The binder covers a surface made mostly of loops on a CheW-like domain-containing protein from Eubacteriales. Nonpolar side chains lie there among exposed backbone groups and charged residues, and the 81-residue minibinder meets them mainly with its first and third helices.

Target sequence: MSKSENGDNSEVLLETDTDEMEILIFTIKDQIFGVNVQQVREILMPAPVDKVPHGHPSVEGVYMPRDILITVINLADYLGIYLNPEERTLFIVADVERLNAAFRVNSVLGIERISNESIEKSDASYGRQGIITGIVRVNGKLISLIDFAKVVEEISQ

Starting binder sequence: SDIEKLKDIIMQLINYMANRAFAHPKEATDKEKKDFLDFLLTPEYINELVKALKSIAKKKGLNVTEKQIRRELIKALKDLQ

A model of the two together, with the target as the first chain:
């Protein structure tokens, strides 16, 4: 008879098995992206953004929905995707270091749980400087995984 | 107070600008910081920053004037030098 010495904490560890991750699925035009939910703080309706000087071309400006100044990044522009100004958008507020950022995208489709093993990792020589970290297929749809922290890091240079 | 909230917004904006201007803002030298702050104090950038702060302050319902915004921005920049 084997016995566990972990007590009550064993159940929590089993429920948080690191073989899987949750991704937020979002769109820019007809392209489908995913981001680790751990990099997402919240989703907000778009609001007017104030331009500030001396910024990366893909930075729209700043806004302050509550008490924190948030930098709004036009993710479509960053990716080289034309977004018609009249298209509906929303903000994905990132939970990443260095910069309080929000990413303007078209829509959020939901959250999916995926196996880390199902991710086809991107080679740095194929990716756009590592911001597309891999590709996963969910329900017949091909999803490009993006690293919000890497985007913020490049924007901040 | 509305002035204290304004000062907080100003500092957040200055920190944002510093993070965009330096690859490693925490490792910037005193001269690099001073040159950056002198650059922000030019009339062109002051006017743009005041415009942004005025819009943010109005959206937050702060009872502050453009003159007060300009004064507090310039003071904050000079105090950082």
């Amino acid at each position: 008879m084997s016995k566990s010495e972990n007590g009550d904490n064993s159940e929590v560890l089993l429920e948080t098995d690191t073989d899987e991750m949750e991704i937020l699925i979002f769109t820019i035009k007809d392209q489908i992206f995913g981001v680790n939910v751990q990099q997402v703080r919240e989703i907000l309706m778009p609001a007017p953004v104030d331009k500030v000087p001396h910024g990366h071309p893909s930075v729209e400006g700043v806004y302050m929905p509550r008490d924190i100044l948030i930098t709004v990044i036009n993710l479509a522009d960053y990716l080289g995707i034309y977004l018609n100004p009249e298209e509906r958008t929303l903000f994905i507020v990132a939970d990443v270091e260095r910069l309080n950022a929000a990413f303007r995208v078209n829509s959020v489709l939901g959250i999916e749980r995926i196996s880390n093993e199902s991710i086809e990792k991107s080679d740095a020589s194929y990716g756009r400087q590592g911001i597309i970290t891999g590709i996963v297929r969910v329900n017949g749809k091909l999803i490009s995984l993006i690293d919000f922290a890497k985007v913020v890091e490049e924007i901040s240079q | 107070s509305d002035i204290e909230k304004l000062k907080d917004i100003i500092m957040q904006l200055i920190n944002y600008m510093a993070n965009r201007a330096f690859a490693h803002p925490k490792e910037a030298t005193d001269k690099e910081k001073k040159d950056f702050l002198d650059f922000l104090l030019t009339p062109e950038y002051i006017n743009e920053l005041v415009k942004a702060l005025k819009s943010i302050a109005k959206k937050k319902g702060l009872n502050v004037t453009e003159k007060q915004i300009r004064r507090e921005l310039i003071k904050a920049l000079k105090d950082l030098q």

All structures and binding effects described here are computed predictions, and none has been measured. Each step alters the incumbent, the best design up to that point.

## Step 1: Y16->Q and M17->K

Together, Y16->Q and M17->K in helix 1 leave computed binding about level, so neither is kept. The tyrosine packs against target V52, V62, T71 and L99, whereas glutamine touches target L69 and L99 and hydrogen-bonds to T71 and the L69 backbone. Binder position 17 trades packing on target P53 for hydrogen bonds to the P53 and H54 backbone. New polar contacts may offset lost packing, but the two changes cannot be judged separately.

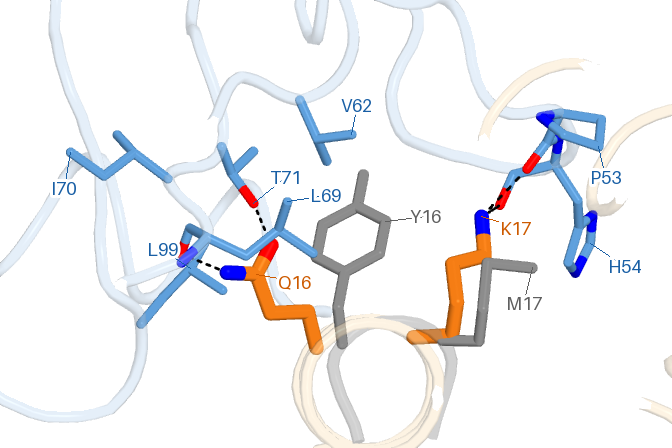
Y16->Q and M17->K, with old side chains gray, new ones orange, and target residues, including P53, H54, L69 and T71, blue. Throughout, dashed lines are the polar contacts of just the one model drawn; some don't hold up in repeat predictions, and the text doesn't count them.

## Step 2: E48->V

E48->V in helix 3 gives a predicted loss. The glutamate rests against target P53, which a short, branched valine may fail to reach. The variant has no reliably modelled pose, so this explanation is tentative.

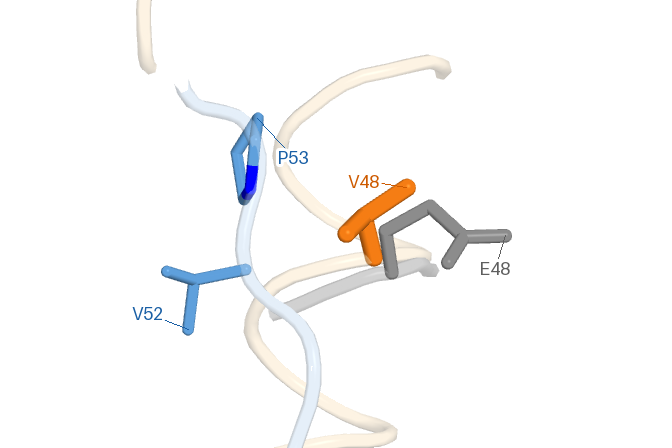
E48->V beside target V52 and P53.

## Step 3: I9->D

With I9->D in helix 1, computed binding goes down sharply. Isoleucine makes a nonpolar contact with target M64. The variant cannot be placed with confidence, but a carboxylate probably pays heavily for shedding water beside that methionine.

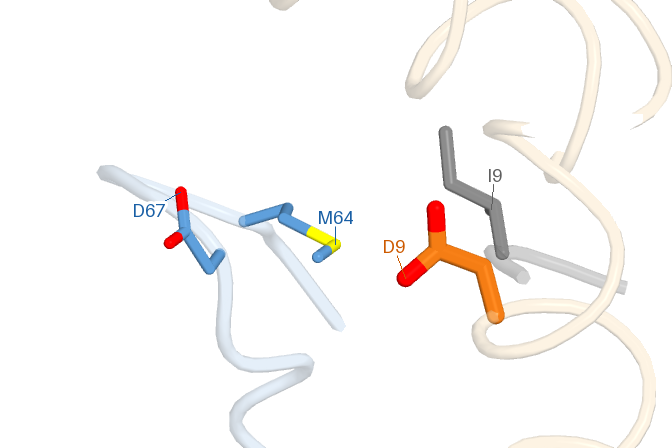
I9->D near target M64 and D67.

## Step 4: A52->R

A52->R in helix 3 is expected to hurt greatly. The alanine only grazes target D50, K51 and V52, and no dependable pose emerges for arginine. A long, charged side chain is plausibly more than this space can hold.

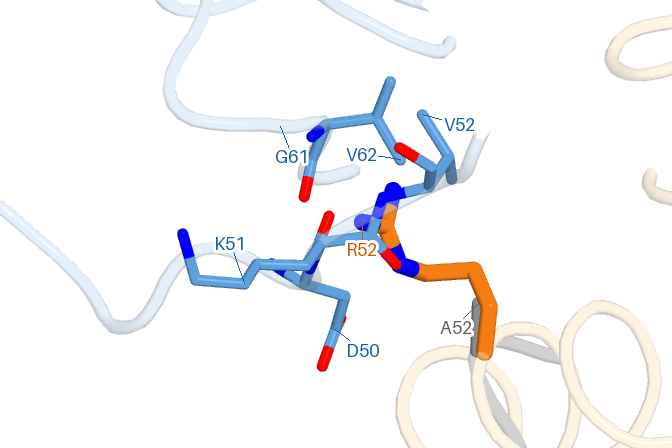
A52->R laid onto the incumbent's pose, with target D50, K51, V52, G61 and V62.

## Step 5: K59->L

K59->L in helix 3 brings a predicted loss. The lysine forms a salt bridge with target D50 and a hydrogen bond to the target P48 backbone. Leucine's side chain can do neither, which likely explains the result, although the variant's pose is uncertain.

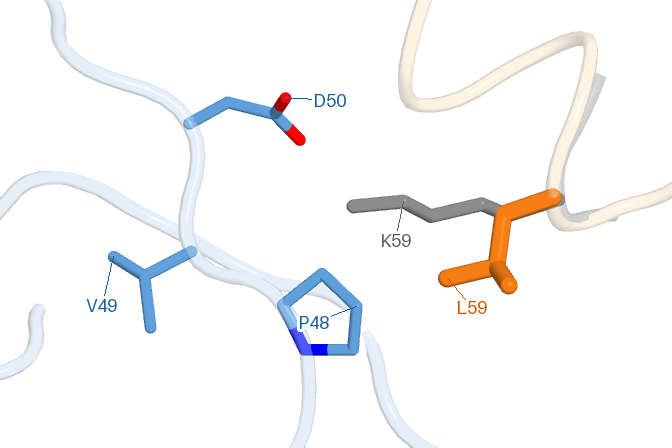
K59->L with target P48, V49 and D50.

## Step 6: A52->V

A52->V produces a large predicted gain, and the variant becomes the incumbent. Where alanine hardly reaches the surface, the binder's valine packs against the target's V52. Given the arginine result, the site appears to suit modest nonpolar bulk. Elsewhere, binder R20 gains a hydrogen bond to the target P53 backbone, binder Y45 replaces F39 against target H54, and binder L49 leaves target P53.

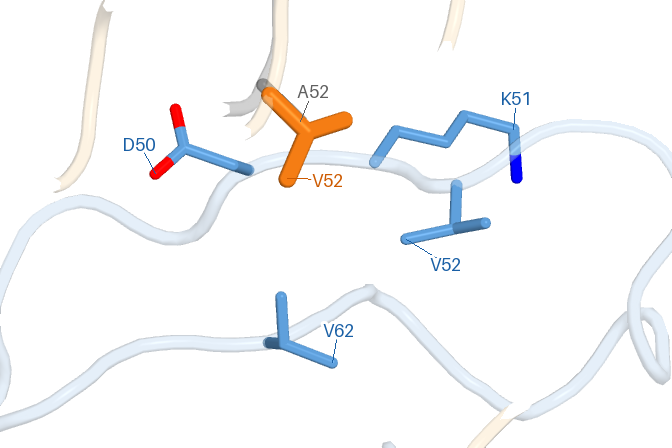
A52->V among target D50, K51, V52 and V62.

## Step 7: F22->Y

F22->Y, in the loop after helix 1, is expected to hurt. Both residues hydrogen-bond to target R98 through their backbone, so the added hydroxyl supplies no new contact. Binder R20 loses its packing against target G55, but the contacts offer no clear explanation.

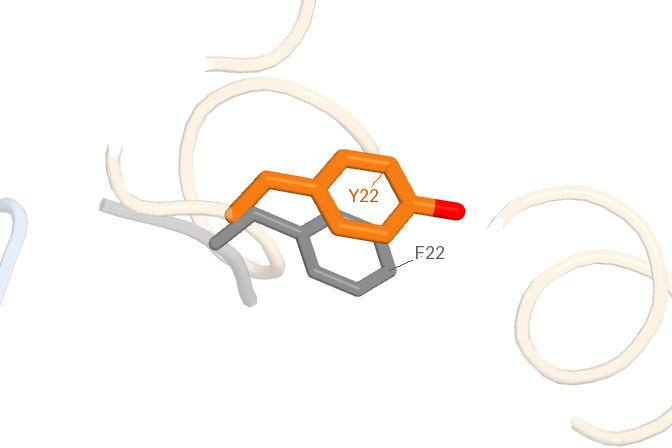
F22->Y, with no target residue close enough to be drawn.

## Step 8: R20->I

R20->I in helix 1 makes no clear difference to computed binding and is not adopted. Arginine hydrogen-bonds to the target P53 backbone and lies against G55, while isoleucine merely brushes target H54, G55 and S156. Binder F39 also regains target H54. The arginine's contacts seem to bring little net benefit.

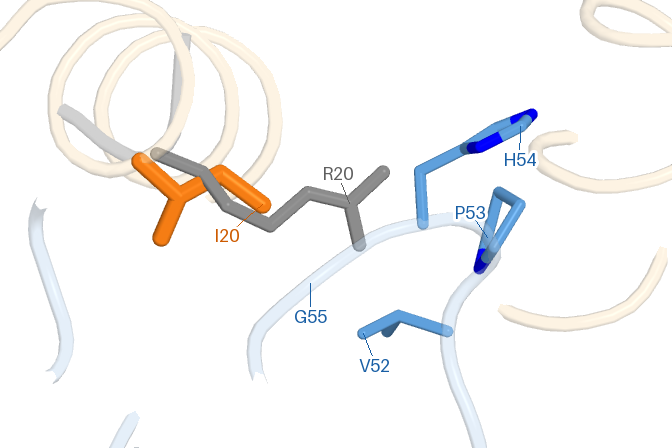
R20->I beside target V52, P53, H54 and G55.

## Step 9: I56->N

I56->N in helix 3 causes a large predicted loss. Like binder I9, this isoleucine packs against target M64. The variant's placement is unresolved, but the result again suggests that polar groups are poor partners for the methionine.

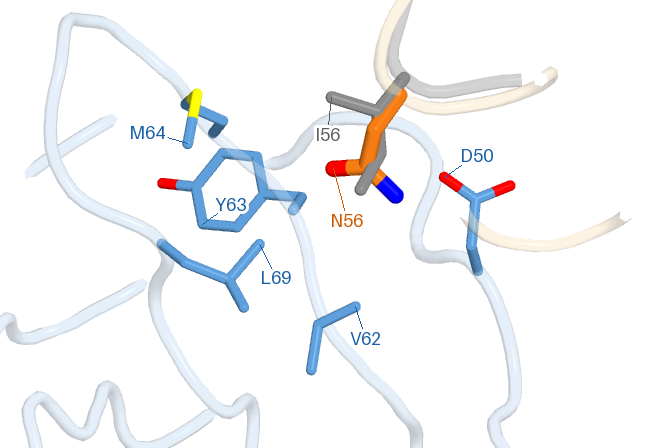
I56->N laid onto the incumbent's pose, with target D50, V62, Y63, M64 and L69.

## Step 10: I9->V

After I9->V, computed binding is essentially unchanged, and isoleucine stays. Valine preserves the contact with target M64, and binder K60 gains a salt bridge to target D67. Set beside the aspartate result, this suggests that nonpolar character matters more here than exact size.

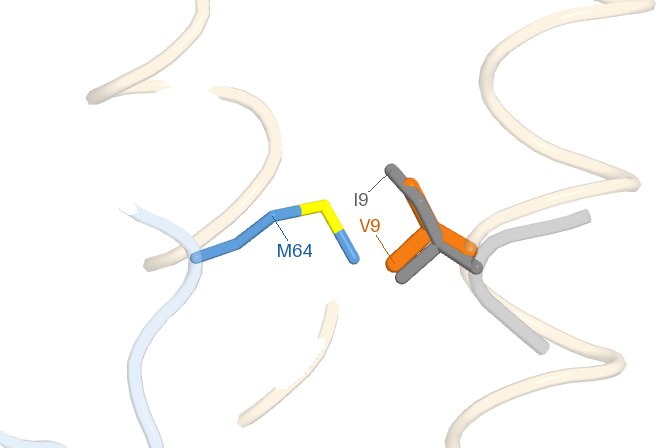
I9->V next to target M64.

## Step 11: R20->M

With R20->M, computed binding goes up, and the change is carried forward. The arginine's contacts with target P53 and G55 give way to packing against target L99 and I155. Methionine's flexible, unbranched chain apparently reaches a nonpolar patch that the shorter isoleucine misses, which would explain why removing the charge alone is not enough.

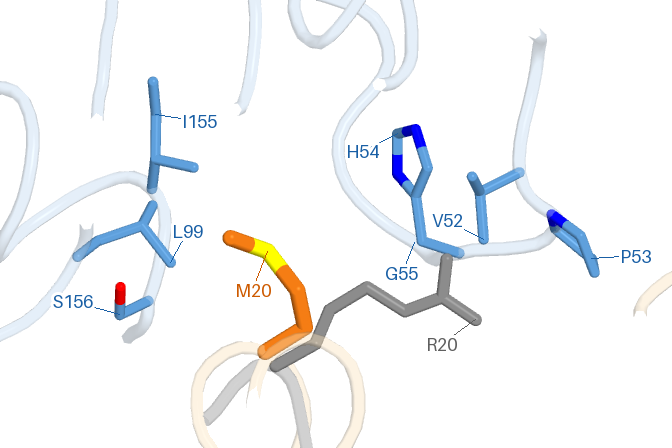
R20->M with target residues including P53, G55, L99 and I155.

## Step 12: Q12->H

Q12->H in helix 1 is expected to hurt substantially. Glutamine hydrogen-bonds to the backbone of target D67 and L69 and also packs against L69. Histidine touches target M64 and L69 but makes neither bond, perhaps because its ring cannot match the amide's geometry. Binder L13 and I56 also lose their respective contacts with target L69 and M64.

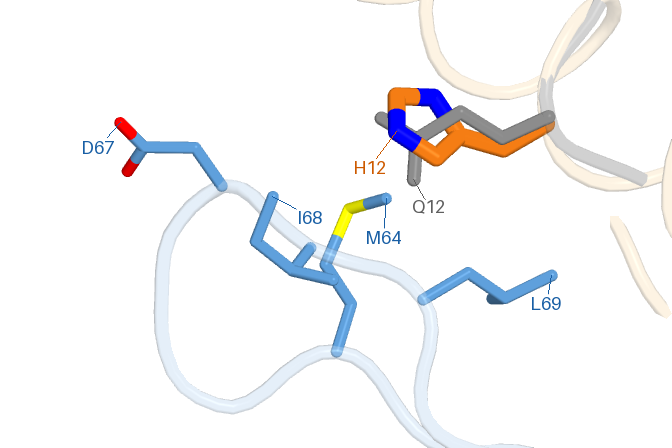
Q12->H beside target M64, D67, I68 and L69.

## Step 13: D8->L

D8->L in helix 1 results in a predicted loss. Aspartate sits at the very edge of contact with target D67, and leucine finds no lasting partner, although binder N19 gains a hydrogen bond to target R98. These contacts do not account for the decline.

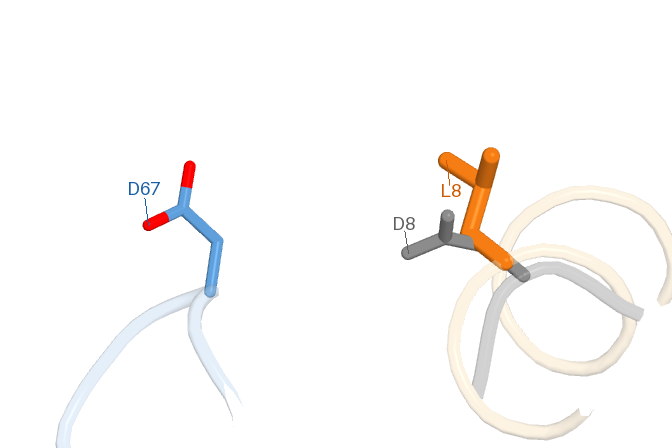
D8->L near target D67.

## Step 14: S55->Y

With S55->Y in helix 3, computed binding goes down steeply. Serine's hydrogen bond to target D50 is replaced by tyrosine packing against that residue. A small hydroxyl donor probably suits the carboxylate better than a bulky ring does. Added contacts from binder F39 and K59 to target H54 and P48, respectively, do not compensate.

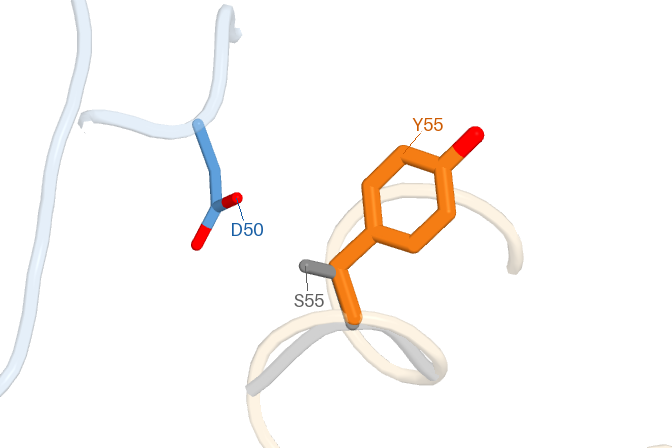
S55->Y next to target D50.

## Step 15: D8->Y

D8->Y is expected to hurt. Unlike aspartate, tyrosine packs against target D67 and hydrogen-bonds to its backbone, while binder Q12 picks up target I68, so the contacts leave the loss unexplained. Both replacements at position 8 exchange a charge for hydrophobic bulk, which may be unfavorable at the interface rim.

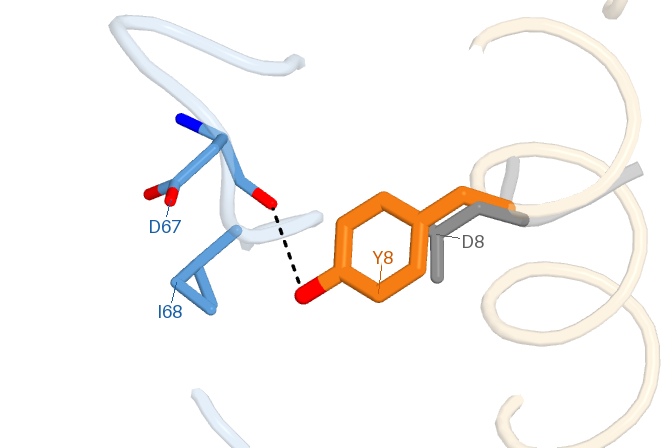
D8->Y with target D67 and I68.

## Step 16: A23->P

The loop change A23->P is predicted to be roughly neutral, and the incumbent stands. Alanine and proline both hydrogen-bond to target R98 through their backbone. Proline retains the carbonyl that can accept such a bond, and the loop seems to tolerate its rigidity.

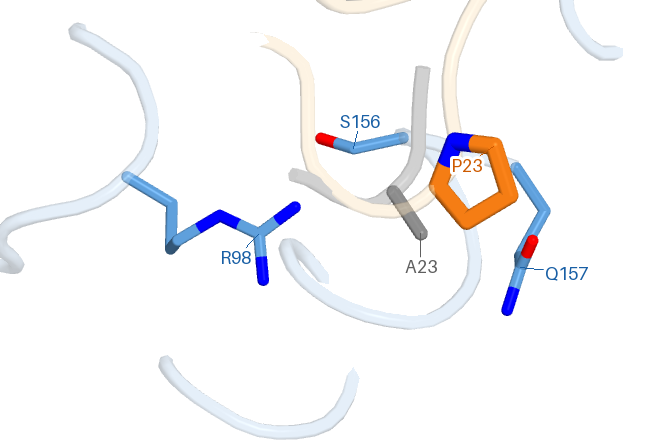
A23->P near target R98, S156 and Q157.

## Step 17: Q12->W

Q12->W leads to a large predicted loss. It removes the amide that bonds to the backbone of target D67 and L69, and the resulting complex is too uncertain to describe. As with histidine, an aromatic ring seems unable to stand in for glutamine.

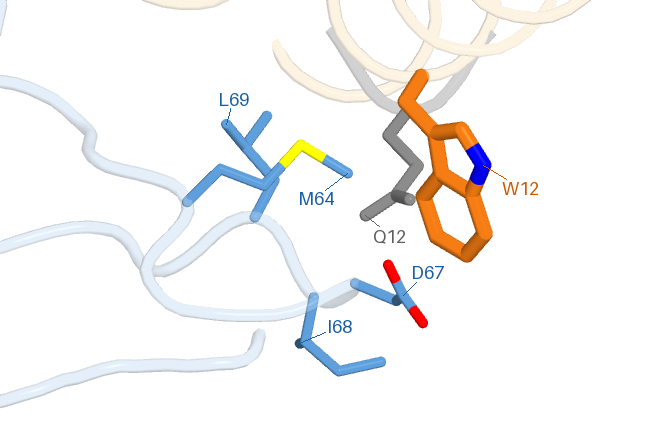
Q12->W beside target M64, D67, I68 and L69.

## Step 18: Y45->M and K60->Q

Y45->M and K60->Q, both in helix 3, are together expected to help, and both are kept. The incumbent's tyrosine packs against target P53, whereas methionine covers both P53 and H54. Glutamine retains the lysine's packing on target M64 and its bond to the R66 backbone, and adds a bond to the M64 backbone. Binder F39 also returns to target H54. Either change, or both, could be responsible.

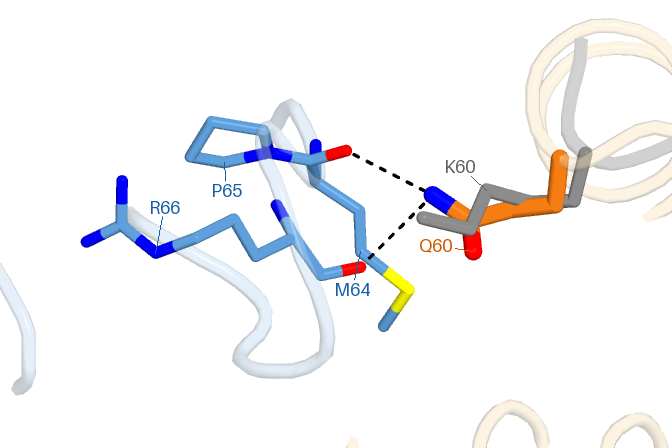
K60->Q with target M64, P65 and R66.

## The resulting design

The best design carries A52->V, R20->M, Y45->M and K60->Q. It shows a large predicted gain over the start, and its interface is modelled with confidence.

Final binder sequence: SDIEKLKDIIMQLINYMANMAFAHPKEATDKEKKDFLDFLLTPEMINELVKVLKSIAKKQGLNVTEKQIRRELIKALKDLQ

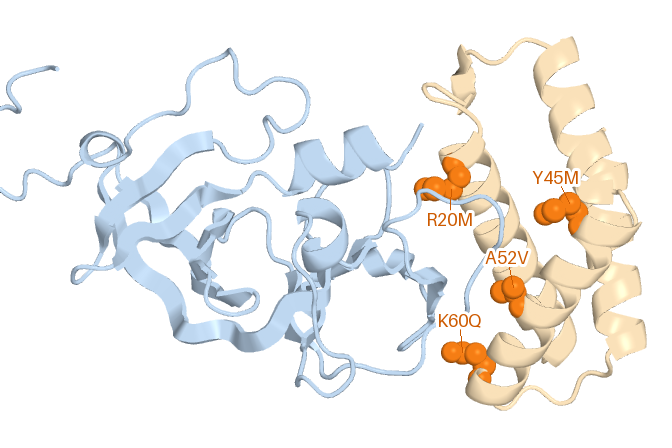
The whole final complex, with the target pale blue, the binder pale orange, and side chains that differ from the start as orange spheres.

## What the target asks of a binder

The predictions favor nonpolar side chains sized to their sites: valine at binder position 52 against target V52, methionine at 20 reaching target L99, and aliphatic residues at 9 and 56 around target M64. Binder Y16 covers target V52, V62 and T71, while binder F39, M45 and E48 meet the target's P53 and H54 loop.

The favored polar contacts come from binder Q12, which bonds to the backbone of target D67 and L69, and from binder S55 and K59, a small hydroxyl and a positive charge beside target D50. Binder Q60 also engages the target backbone, though it is supported only in combination with M45. Binder positions 22 and 23 hold target R98 through their main chain.

The predictions argue against polar replacements at binder positions 9 and 56, arginine at 52, aromatic rings at 12 and 55, tyrosine at 22, and hydrophobic substitutes for the charged residues at 8, 48 and 59.